Side-chain replacements in an antibody Fv directed at a flavodoxin domain

A surface of mixed charge poses a difficult problem, because a binder must repay the cost of stripping water from each charged group it covers. The site studied here, on a flavodoxin domain-containing protein from Bacillaceae, set arginines and glutamates beside loops bearing aromatic and small polar residues. All structures were predicted, and every verdict on binding was computed from their interfaces rather than measured.

Target sequence: MKALILYASASATKNTKEIARLIFEEMQASGIETDCFSIREFDELEAIKNYDIVVVGTYSWGNGRIPRQMRRLAEYFEENPDKTLVTGVFGSGDTFYPKFCGAVDEFKALLADKTNLAVTLKVELFPQERDIAKMGKFVELLKARCQSL

Starting Fv: VH: DVQLQESGPSLVKPSQTLSLTCSVTGDSIANGYNSWIRKFPGNRLEYMGYVDGDDETVYNPSLKSRISITRDTSKNQYYLDLNSVTTEDTATYYCANNDLRYWGQGTLVTVSA VL: DIVLTQSPATLSVTPGNSVSLSCRASQSVSDYLHWYQQKSHESPRLLIKYASTRESGIPSRFRGRGRGTRFRLSINSVETEDFGMYFCQQDKGDHDTFGGGTKLEIK

Structure prediction before any mutation:
């Protein structure tokens, strides 16, 4: 099985990028061939069709909406439903704002409707040791969902 | 409370470069889209472009040969350079950030011989 | 470019009456359509994000609706402080555009 991680990150702290890195390492440790790109580096969204697992990583600022960088990816999934594609969503947010990880929830709703969504992960700000433990479970659930097909 | 303030010249001669500074207080520019917008005589608004938290820029295609938007996070400032101006560049220039939620007061720049 | 066409260009209203302002997009912008008010000698003020979400501090008499290519801003029981320019703006892609504006003026 082959996995793709697509993420958006914008901030000095790079919270979403660090989560993507940790999940990438966990997937590699689990024996899953994985590519990891910032959405800006991934020009041809049709290449998503070459993967068994796609993981979306997004940040959520105070507006709780999908950031500009990720809107073309959301449109791709709207237009290309595939219930055989196993998906996951992760992201970071700040519980100070009313819509904590709202972009994660927006992608969750979309991918649950259009794909075989297996798991989501919300992290408050920069990932801590307890969040790292959850990333092992995140990858385990993706792998199990893909194997059950 | 987030505040933005434009600064720079109010008069620029044709063919020169228009250079403006946006100073931001109350929030960091590191985590957002830092935009420039202008309003022409006659109330037409034009989105000029942004620089984001990864120093990536997106420019209005009509301006991309002449525009540069940069930032200095240590000063919490971002900048507009518009090259080779003509009288058609006379406008009120605004900086705005956080998906255009916070706006500066605007600065009128007149391009005149 | 996604062209946003606002109508009418000018809308005259007696305070206390209700109005509706139109914004039409040349192609779908989903709900990535936002509304601003600009009074004389002031900066634009965000009223509505994402077609229908009112910003903090915006009176409930302002309501937005729409999706895709057709959007409206309603103002119930217009107050004297509401007169000025109203703009729609889209940010679906990387290149934002604004509508031409609607001037709301006293009848």
């Amino acid at each position: 099985m082959k996995a793709l991680i697509l993420y958006a990150s914008a901030s000095a702290t790079k919270n979403t990028k660090e989560i993507a890195r940790l999940i990438f390492e966990e997937m590699q440790a689990s024996g899953i061939e994985t590519d990891c790109f910032s959405i800006r580096e991934f020009d041809e969204l049709e290449a998503i069709k070459n993967y068994d697992i796609v993981v979306v990583g997004t940040y959520s600022w105070g507006n709780g909406r999908i950031p500009r960088q990720m809107r073309r990816l959301a449109e791709y999934f709207e237009e290309n439903p595939d219930k055989t594609l196993v998906t996951g969503v992760f992201g970071s947010g700040d519980t100070f704002y009313p819509k904590f990880c709202g972009a994660v929830d927006e992608f969750k709703a979309l991918l649950a409707d259009k794909t075989n969504l297996a798991v989501t992960l919300k992290v408050e700000l920069f990932p801590q040791e307890r969040d790292i433990a959850k990333m092992g479970k995140f990858v385990e659930l993706l792998k199990a969902r893909c194997q059950s097909l | 409370d987030v505040q933005l303030q434009e600064s720079g010249p109010s008069l620029v001669k044709p063919s020169q470069t228009l250079s403006l500074t946006c100073s931001v207080t109350g929030d960091s520019i590191a985590n957002g889209y830092n935009s420039w917008i202008r309003k022409f005589p006659g109330n037409r608004l034009e989105y000029m472009g942004y620089v984001d938290g990864d120093d990536e820029t997106v420019y209005n295609p009509s301006l991309k040969s002449r525009i540069s938007i940069t930032r200095d996070t240590s000063k919490n400032q971002y900048y507009l350079d518009l090259n080779s101006v003509t009288t058609e560049d006379t406008a009120t220039y605004y900086c705005a950030n956080n998906d255009l939620r916070y706006w500066g007061q605007g600065t009128l720049v007149t391009v005149s011989a | 470019d996604i062209v946003l066409t606002q109508s009418p260009a000018t809308l005259s209203v007696t305070p206390g009456n209700s109005v509706s302002l139109s914004c039409r997009a040349s192609q779908s912008v989903s709900d990535y359509l936002h509304w601003y008010q600009q009074k004389s000698h002031e900066s634009p003020r965000l009223l509505i994000k994402y077609a229908s979400t009112r910003e903090s501090g915006i009176p409930s008499r302002f309501r937005g609706r729409g999706r895709g290519t057709r959007f409206r801003l309603s103002i119930n029981s217009v107050e004297t402080e509401d007169f000025g320019m109203y703009f729609c703006q889209q940010d679906k892609g990387d290149h934002d555009t604004f509508g031409g504006g609607t001037k709301l003026e006293i009848k």

Antibody residues are marked heavy or light and numbered sequentially along each chain; unmarked residues belong to the target. Each step was compared with the parent, the best design up to that point.

The first step changed heavy Glu56 to Asp and light Tyr32 to Ser; the originals lay against Arg40 and Arg71, respectively. Predicted affinity was far lower. No reliable complex emerged, and either shortened side chain may have fallen short of its arginine.

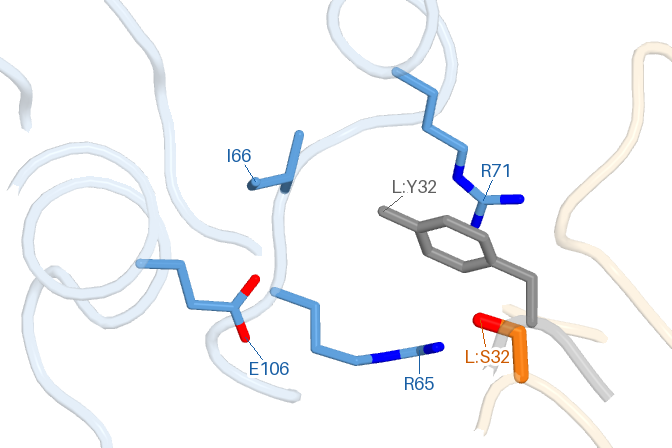
Light Tyr32 to Ser near Arg65, Arg71 and Glu106, with the old side chain gray, the new one orange and target residues blue. Dashes in these pictures mark polar contacts in a single prediction; some don't hold up in repeat predictions, and the text doesn't count them.

Light Tyr32 to Thr was next paired with light Tyr50 to Phe. Besides the former's contact with Arg71, this involved a ring that rested on Arg65 and hydrogen-bonded to Asn63. The variant was predicted to bind much worse. Its placement was uncertain, but both large losses so far had removed the ring of light Tyr32, a plausible common cause.

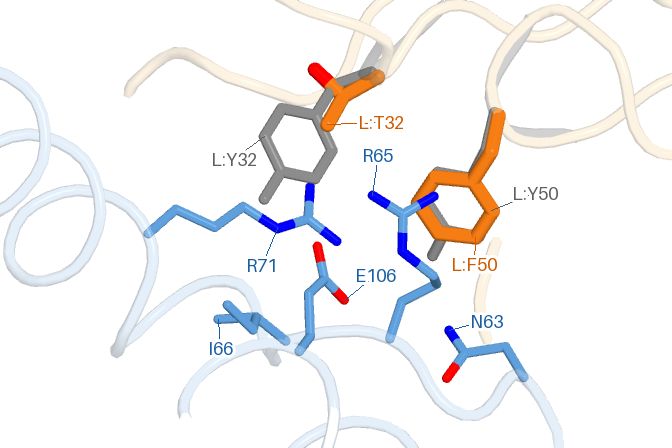
Light Tyr50 to Phe and light Tyr32 to Thr, overlaid on the parent's pose, near Asn63, Arg65 and Arg71.

Heavy Gly32 to Ile, in CDR-H1, accompanied light Asp91 to Glu, in CDR-L3. The glycine grazed Trp61, while the aspartate formed salt bridges with Arg68 and Arg71. Predicted affinity was essentially unchanged. The glutamate kept those bridges and the isoleucine found no lasting partner, so the interface chemistry remained similar.

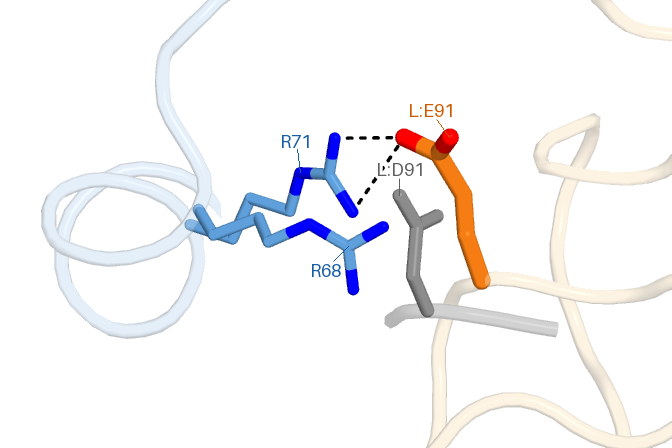
Light Asp91 to Glu beside Arg68 and Arg71.

The following step combined light Asp91 to Ser, at that same arginine pair, with heavy Ala30 to Glu, where the alanine brushed Ala12. The result was computed to be neutral. The new glutamate only skimmed Ser11, and the serine retained just a backbone hydrogen bond to Arg71. Heavy Asp52 also lost its bridge to Arg40. The contacts did not explain why these losses cost so little.

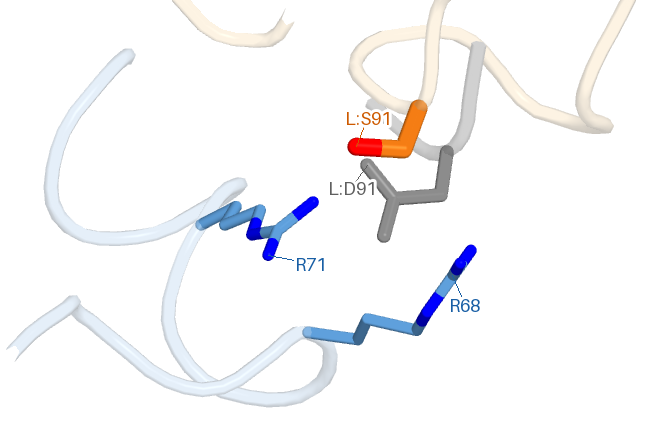
Light Asp91 to Ser with Arg68 and Arg71.

Heavy Ala30 to Arg and heavy Gly32 to Asp altered residues in faint contact with Ala12 and Trp61, respectively. Together they were expected to reduce affinity. No dependable structure showed why, although an acid beside the indole ring may have been poorly solvated.

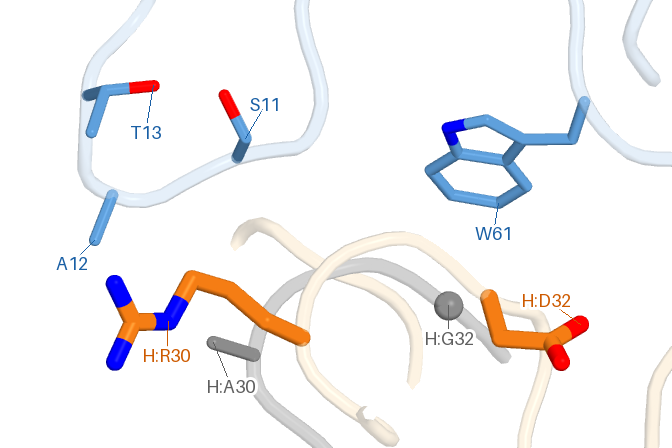
Heavy Ala30 to Arg and heavy Gly32 to Asp near Ser11, Ala12 and Trp61.

Heavy Asn31, which lay against Ser11 and Trp61, was then changed to Asp, and light Asp94, on the fringe of Arg68, to Gly. Predicted affinity was higher, and this variant became the parent. Heavy Asp31 hydrogen-bonded to Ser11 and to the backbone of Ser11 and Ala12, while heavy Asp99 gained a hydrogen bond to Trp61. A carboxylate suits backbone NH groups, which may explain the gain, though the glycine, itself without steady contact, could have helped by relaxing CDR-L3.

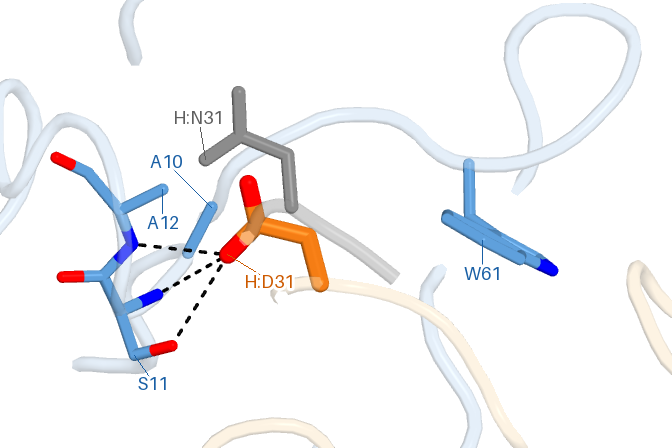
Heavy Asn31 to Asp among Ala10, Ser11, Ala12 and Trp61.

Heavy Asp99 to Gly was tried with light Gly93 to Arg. The aspartate, in CDR-H3, engaged both Trp61 and Arg68, whereas the light-chain glycine had no regular partner. This pair was computed to be unfavorable. The arginine formed a salt bridge with Glu75, but heavy Gly99 held nothing and CDR-H1 lost its hold on Ala12. Removing the acid probably outweighed the new bridge.

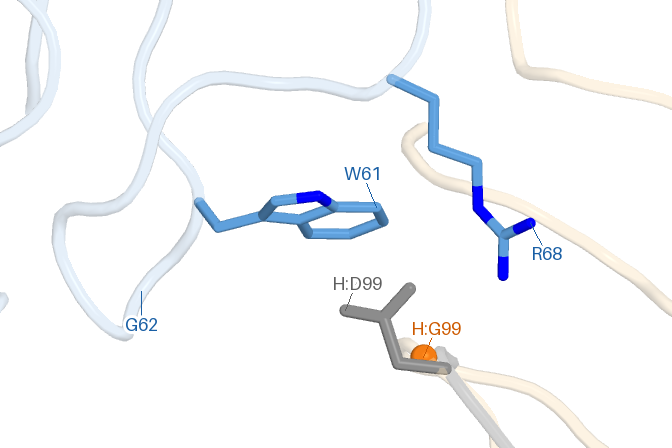
Heavy Asp99 to Gly near Trp61, Gly62 and Arg68.

Heavy Ala30 to Arg and light Asp91 to Glu were next combined, at a backbone hydrogen bond to Ser11 and the bridges to Arg68 and Arg71, respectively. The variant was predicted to bind about as well as the parent. The arginine settled against Ala12 and the glutamate again kept the bridges. This tolerance suggested that heavy Asp32 had caused the earlier loss, although the parents differed.

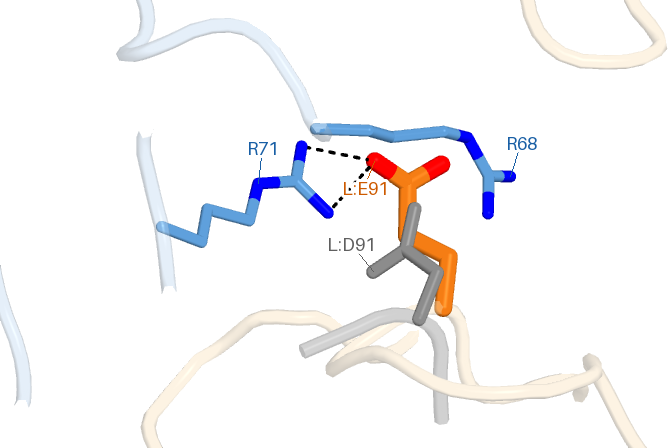
Light Asp91 to Glu alongside Arg68 and Arg71.

Another step changed heavy Asn98 to Tyr and light Asp31 to Leu. The asparagine only just reached Trp61, and the aspartate paired with Arg65. These replacements were expected to reduce affinity sharply. The complex could not be modelled with confidence; the tyrosine may have crowded Trp61, or leucine may have left the charge of Arg65 unanswered.

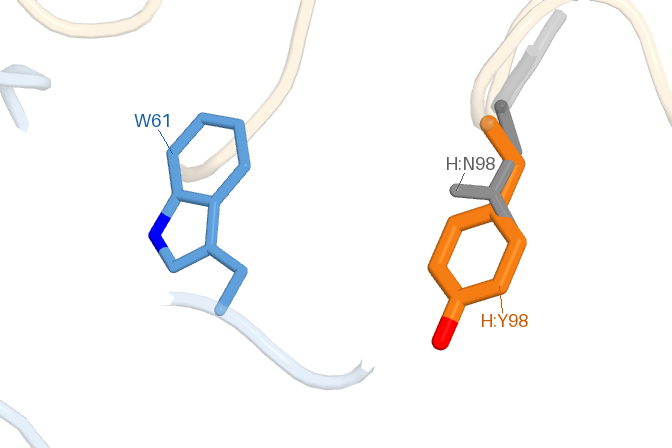
Heavy Asn98 to Tyr next to Trp61.

Heavy Asn98 to Pro, at the same marginal contact with Trp61, was joined by light Gly93 to Arg, at the still unengaged CDR-L3 position. The variant was predicted to bind better and was carried forward. Proline packed against Trp61, plausibly offering a compact nonpolar face, and the arginine bridged to Glu75 and Glu79. Light Lys92 also reached Glu78, and heavy Tyr33 hydrogen-bonded to Gln69. Neither replacement could be credited alone.

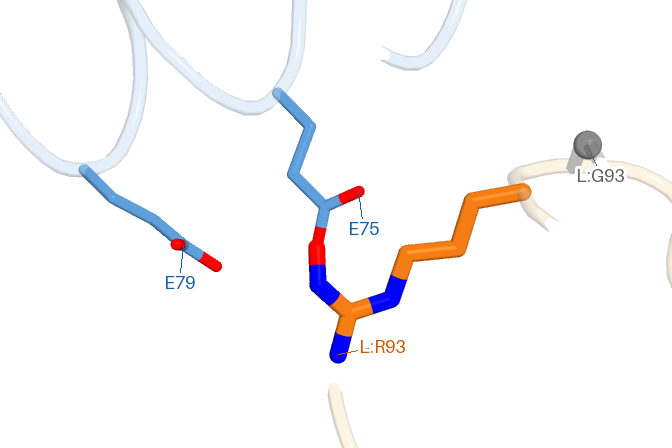
Light Gly93 to Arg with Glu75 and Glu79.

Heavy Tyr33 to Thr came with heavy Tyr50 to Phe. Both tyrosines lay against Arg68, and heavy Tyr33 also covered Trp61 and hydrogen-bonded to Gln69 and the Arg68 backbone. Predicted affinity was much lower. No trustworthy pose remained, but losing the ring at heavy position 33 seemed the likelier cause, since phenylalanine preserved the other.

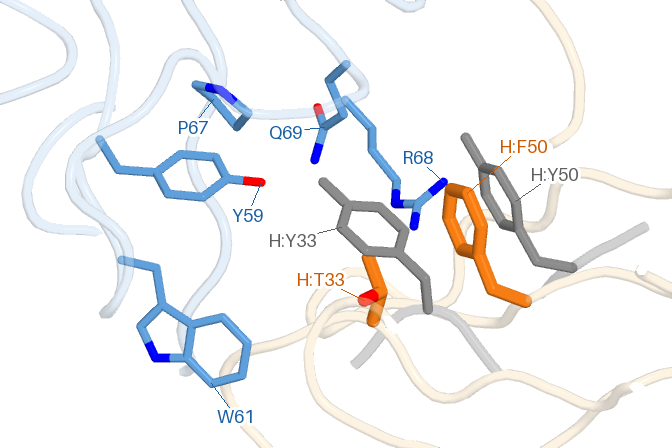
Heavy Tyr33 to Thr and heavy Tyr50 to Phe around Trp61, Arg68 and Gln69.

Light Asp31 to Tyr and light Asp96 to Glu involved salt-bridge partners of Arg65 and Arg68, respectively. The combination was computed to be strongly unfavorable. Its geometry was unresolved. As in the leucine variant, the charge facing Arg65 was gone, though the longer glutamate may also have fitted poorly.

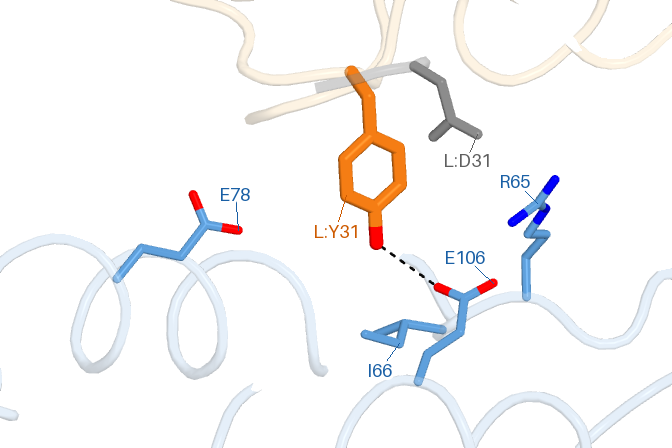
Light Asp31 to Tyr near Arg65, Glu78 and Glu106.

Heavy Tyr33 to Val revisited the contacts with Trp61, Arg68 and Gln69, together with heavy Glu56 to Gln, where the glutamate rested on Arg40. The design was predicted to bind worse. Glutamine stayed against Arg40, but valine touched only Arg68, and heavy Pro98 parted from Trp61. A small branched residue apparently could not replace the tyrosine's reach and hydroxyl.

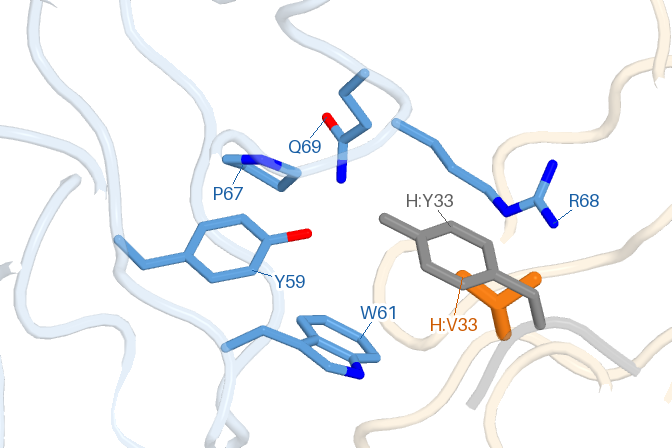
Heavy Tyr33 to Val near Trp61, Arg68 and Gln69.

Light Tyr32 to Gln was paired with light Arg93 to Lys. The tyrosine now packed on Arg65 and Arg71 and hydrogen-bonded to Glu106; the arginine bridged to Glu75 and Glu79. Lower affinity was predicted. Glutamine scarcely met Arg65, lysine shifted the bridging to Glu78, and light Asp91 lost its bridge to Arg68. Either replacement could have contributed, but the result again suggested that a flat ring suited these arginines.

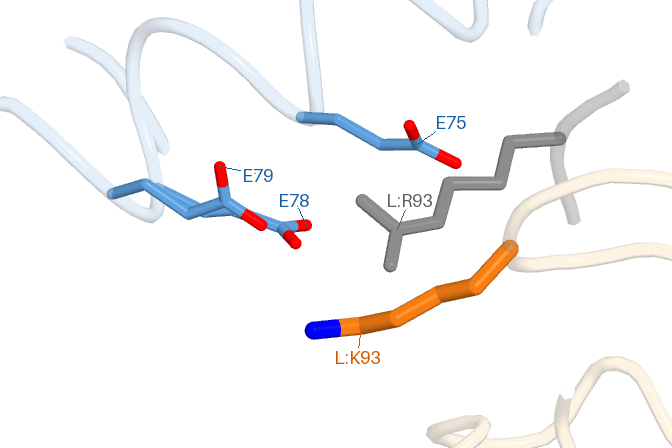
Light Arg93 to Lys among Glu75, Glu78 and Glu79.

Heavy Arg101 to Glu and light Gln27 to Lys changed residues that made no sustained contact with the target. They were expected to enhance affinity and were retained. The lysine, in CDR-L1, formed a salt bridge with Glu79, while the glutamate stayed out of contact. The new bridge was a plausible cause, although the charge reversal might have acted at a distance.

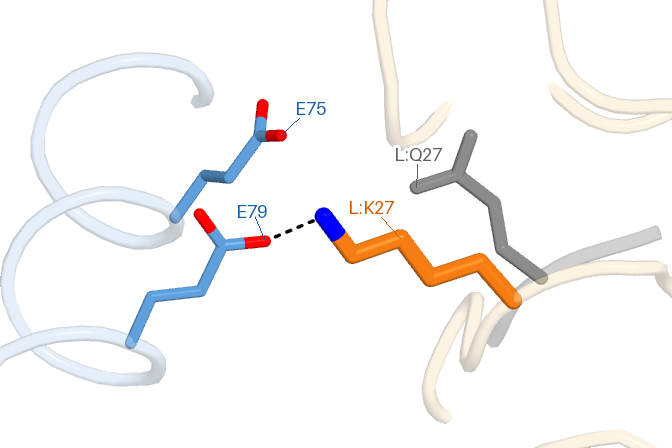
Light Gln27 to Lys near Glu75 and Glu79.

This variant was the best overall, with a confidently modelled interface and far higher predicted affinity than the start. It carried heavy Asp31, Pro98 and Glu101, and light Lys27, Arg93 and Gly94.

Final Fv: VH: DVQLQESGPSLVKPSQTLSLTCSVTGDSIADGYNSWIRKFPGNRLEYMGYVDGDDETVYNPSLKSRISITRDTSKNQYYLDLNSVTTEDTATYYCANPDLEYWGQGTLVTVSA VL: DIVLTQSPATLSVTPGNSVSLSCRASKSVSDYLHWYQQKSHESPRLLIKYASTRESGIPSRFRGRGRGTRFRLSINSVETEDFGMYFCQQDKRGHDTFGGGTKLEIK

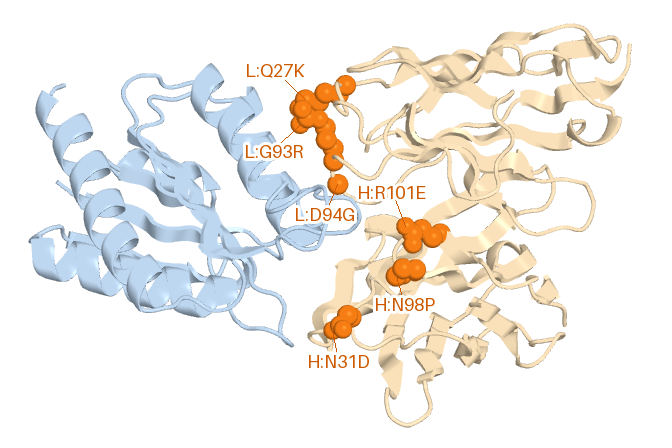
The final complex, with the target pale blue, the binder pale orange and side chains differing from the start as orange spheres.

The predictions favored a binder that matched charge patch by patch: acids at light 31 for Arg65 and at heavy 99 and light 96 for Arg68, and basic residues at light 27, 92 and 93 for Glu75, Glu78 and Glu79. They also favored tyrosine at heavy 33, against Trp61 and Arg68, and at light 32, against Arg65 and Arg71, with compact proline at heavy 98. Aspartate at heavy 31 accompanied a gain, although its loop contacts were not prominent in the final model. Heavy 30 and light 91 appeared tolerant. Because replacements came in pairs, these assignments remained inferences, but the predictions argued against removing either tyrosine ring, neutralizing light 31 or heavy 99, or placing a bulky ring at heavy 98.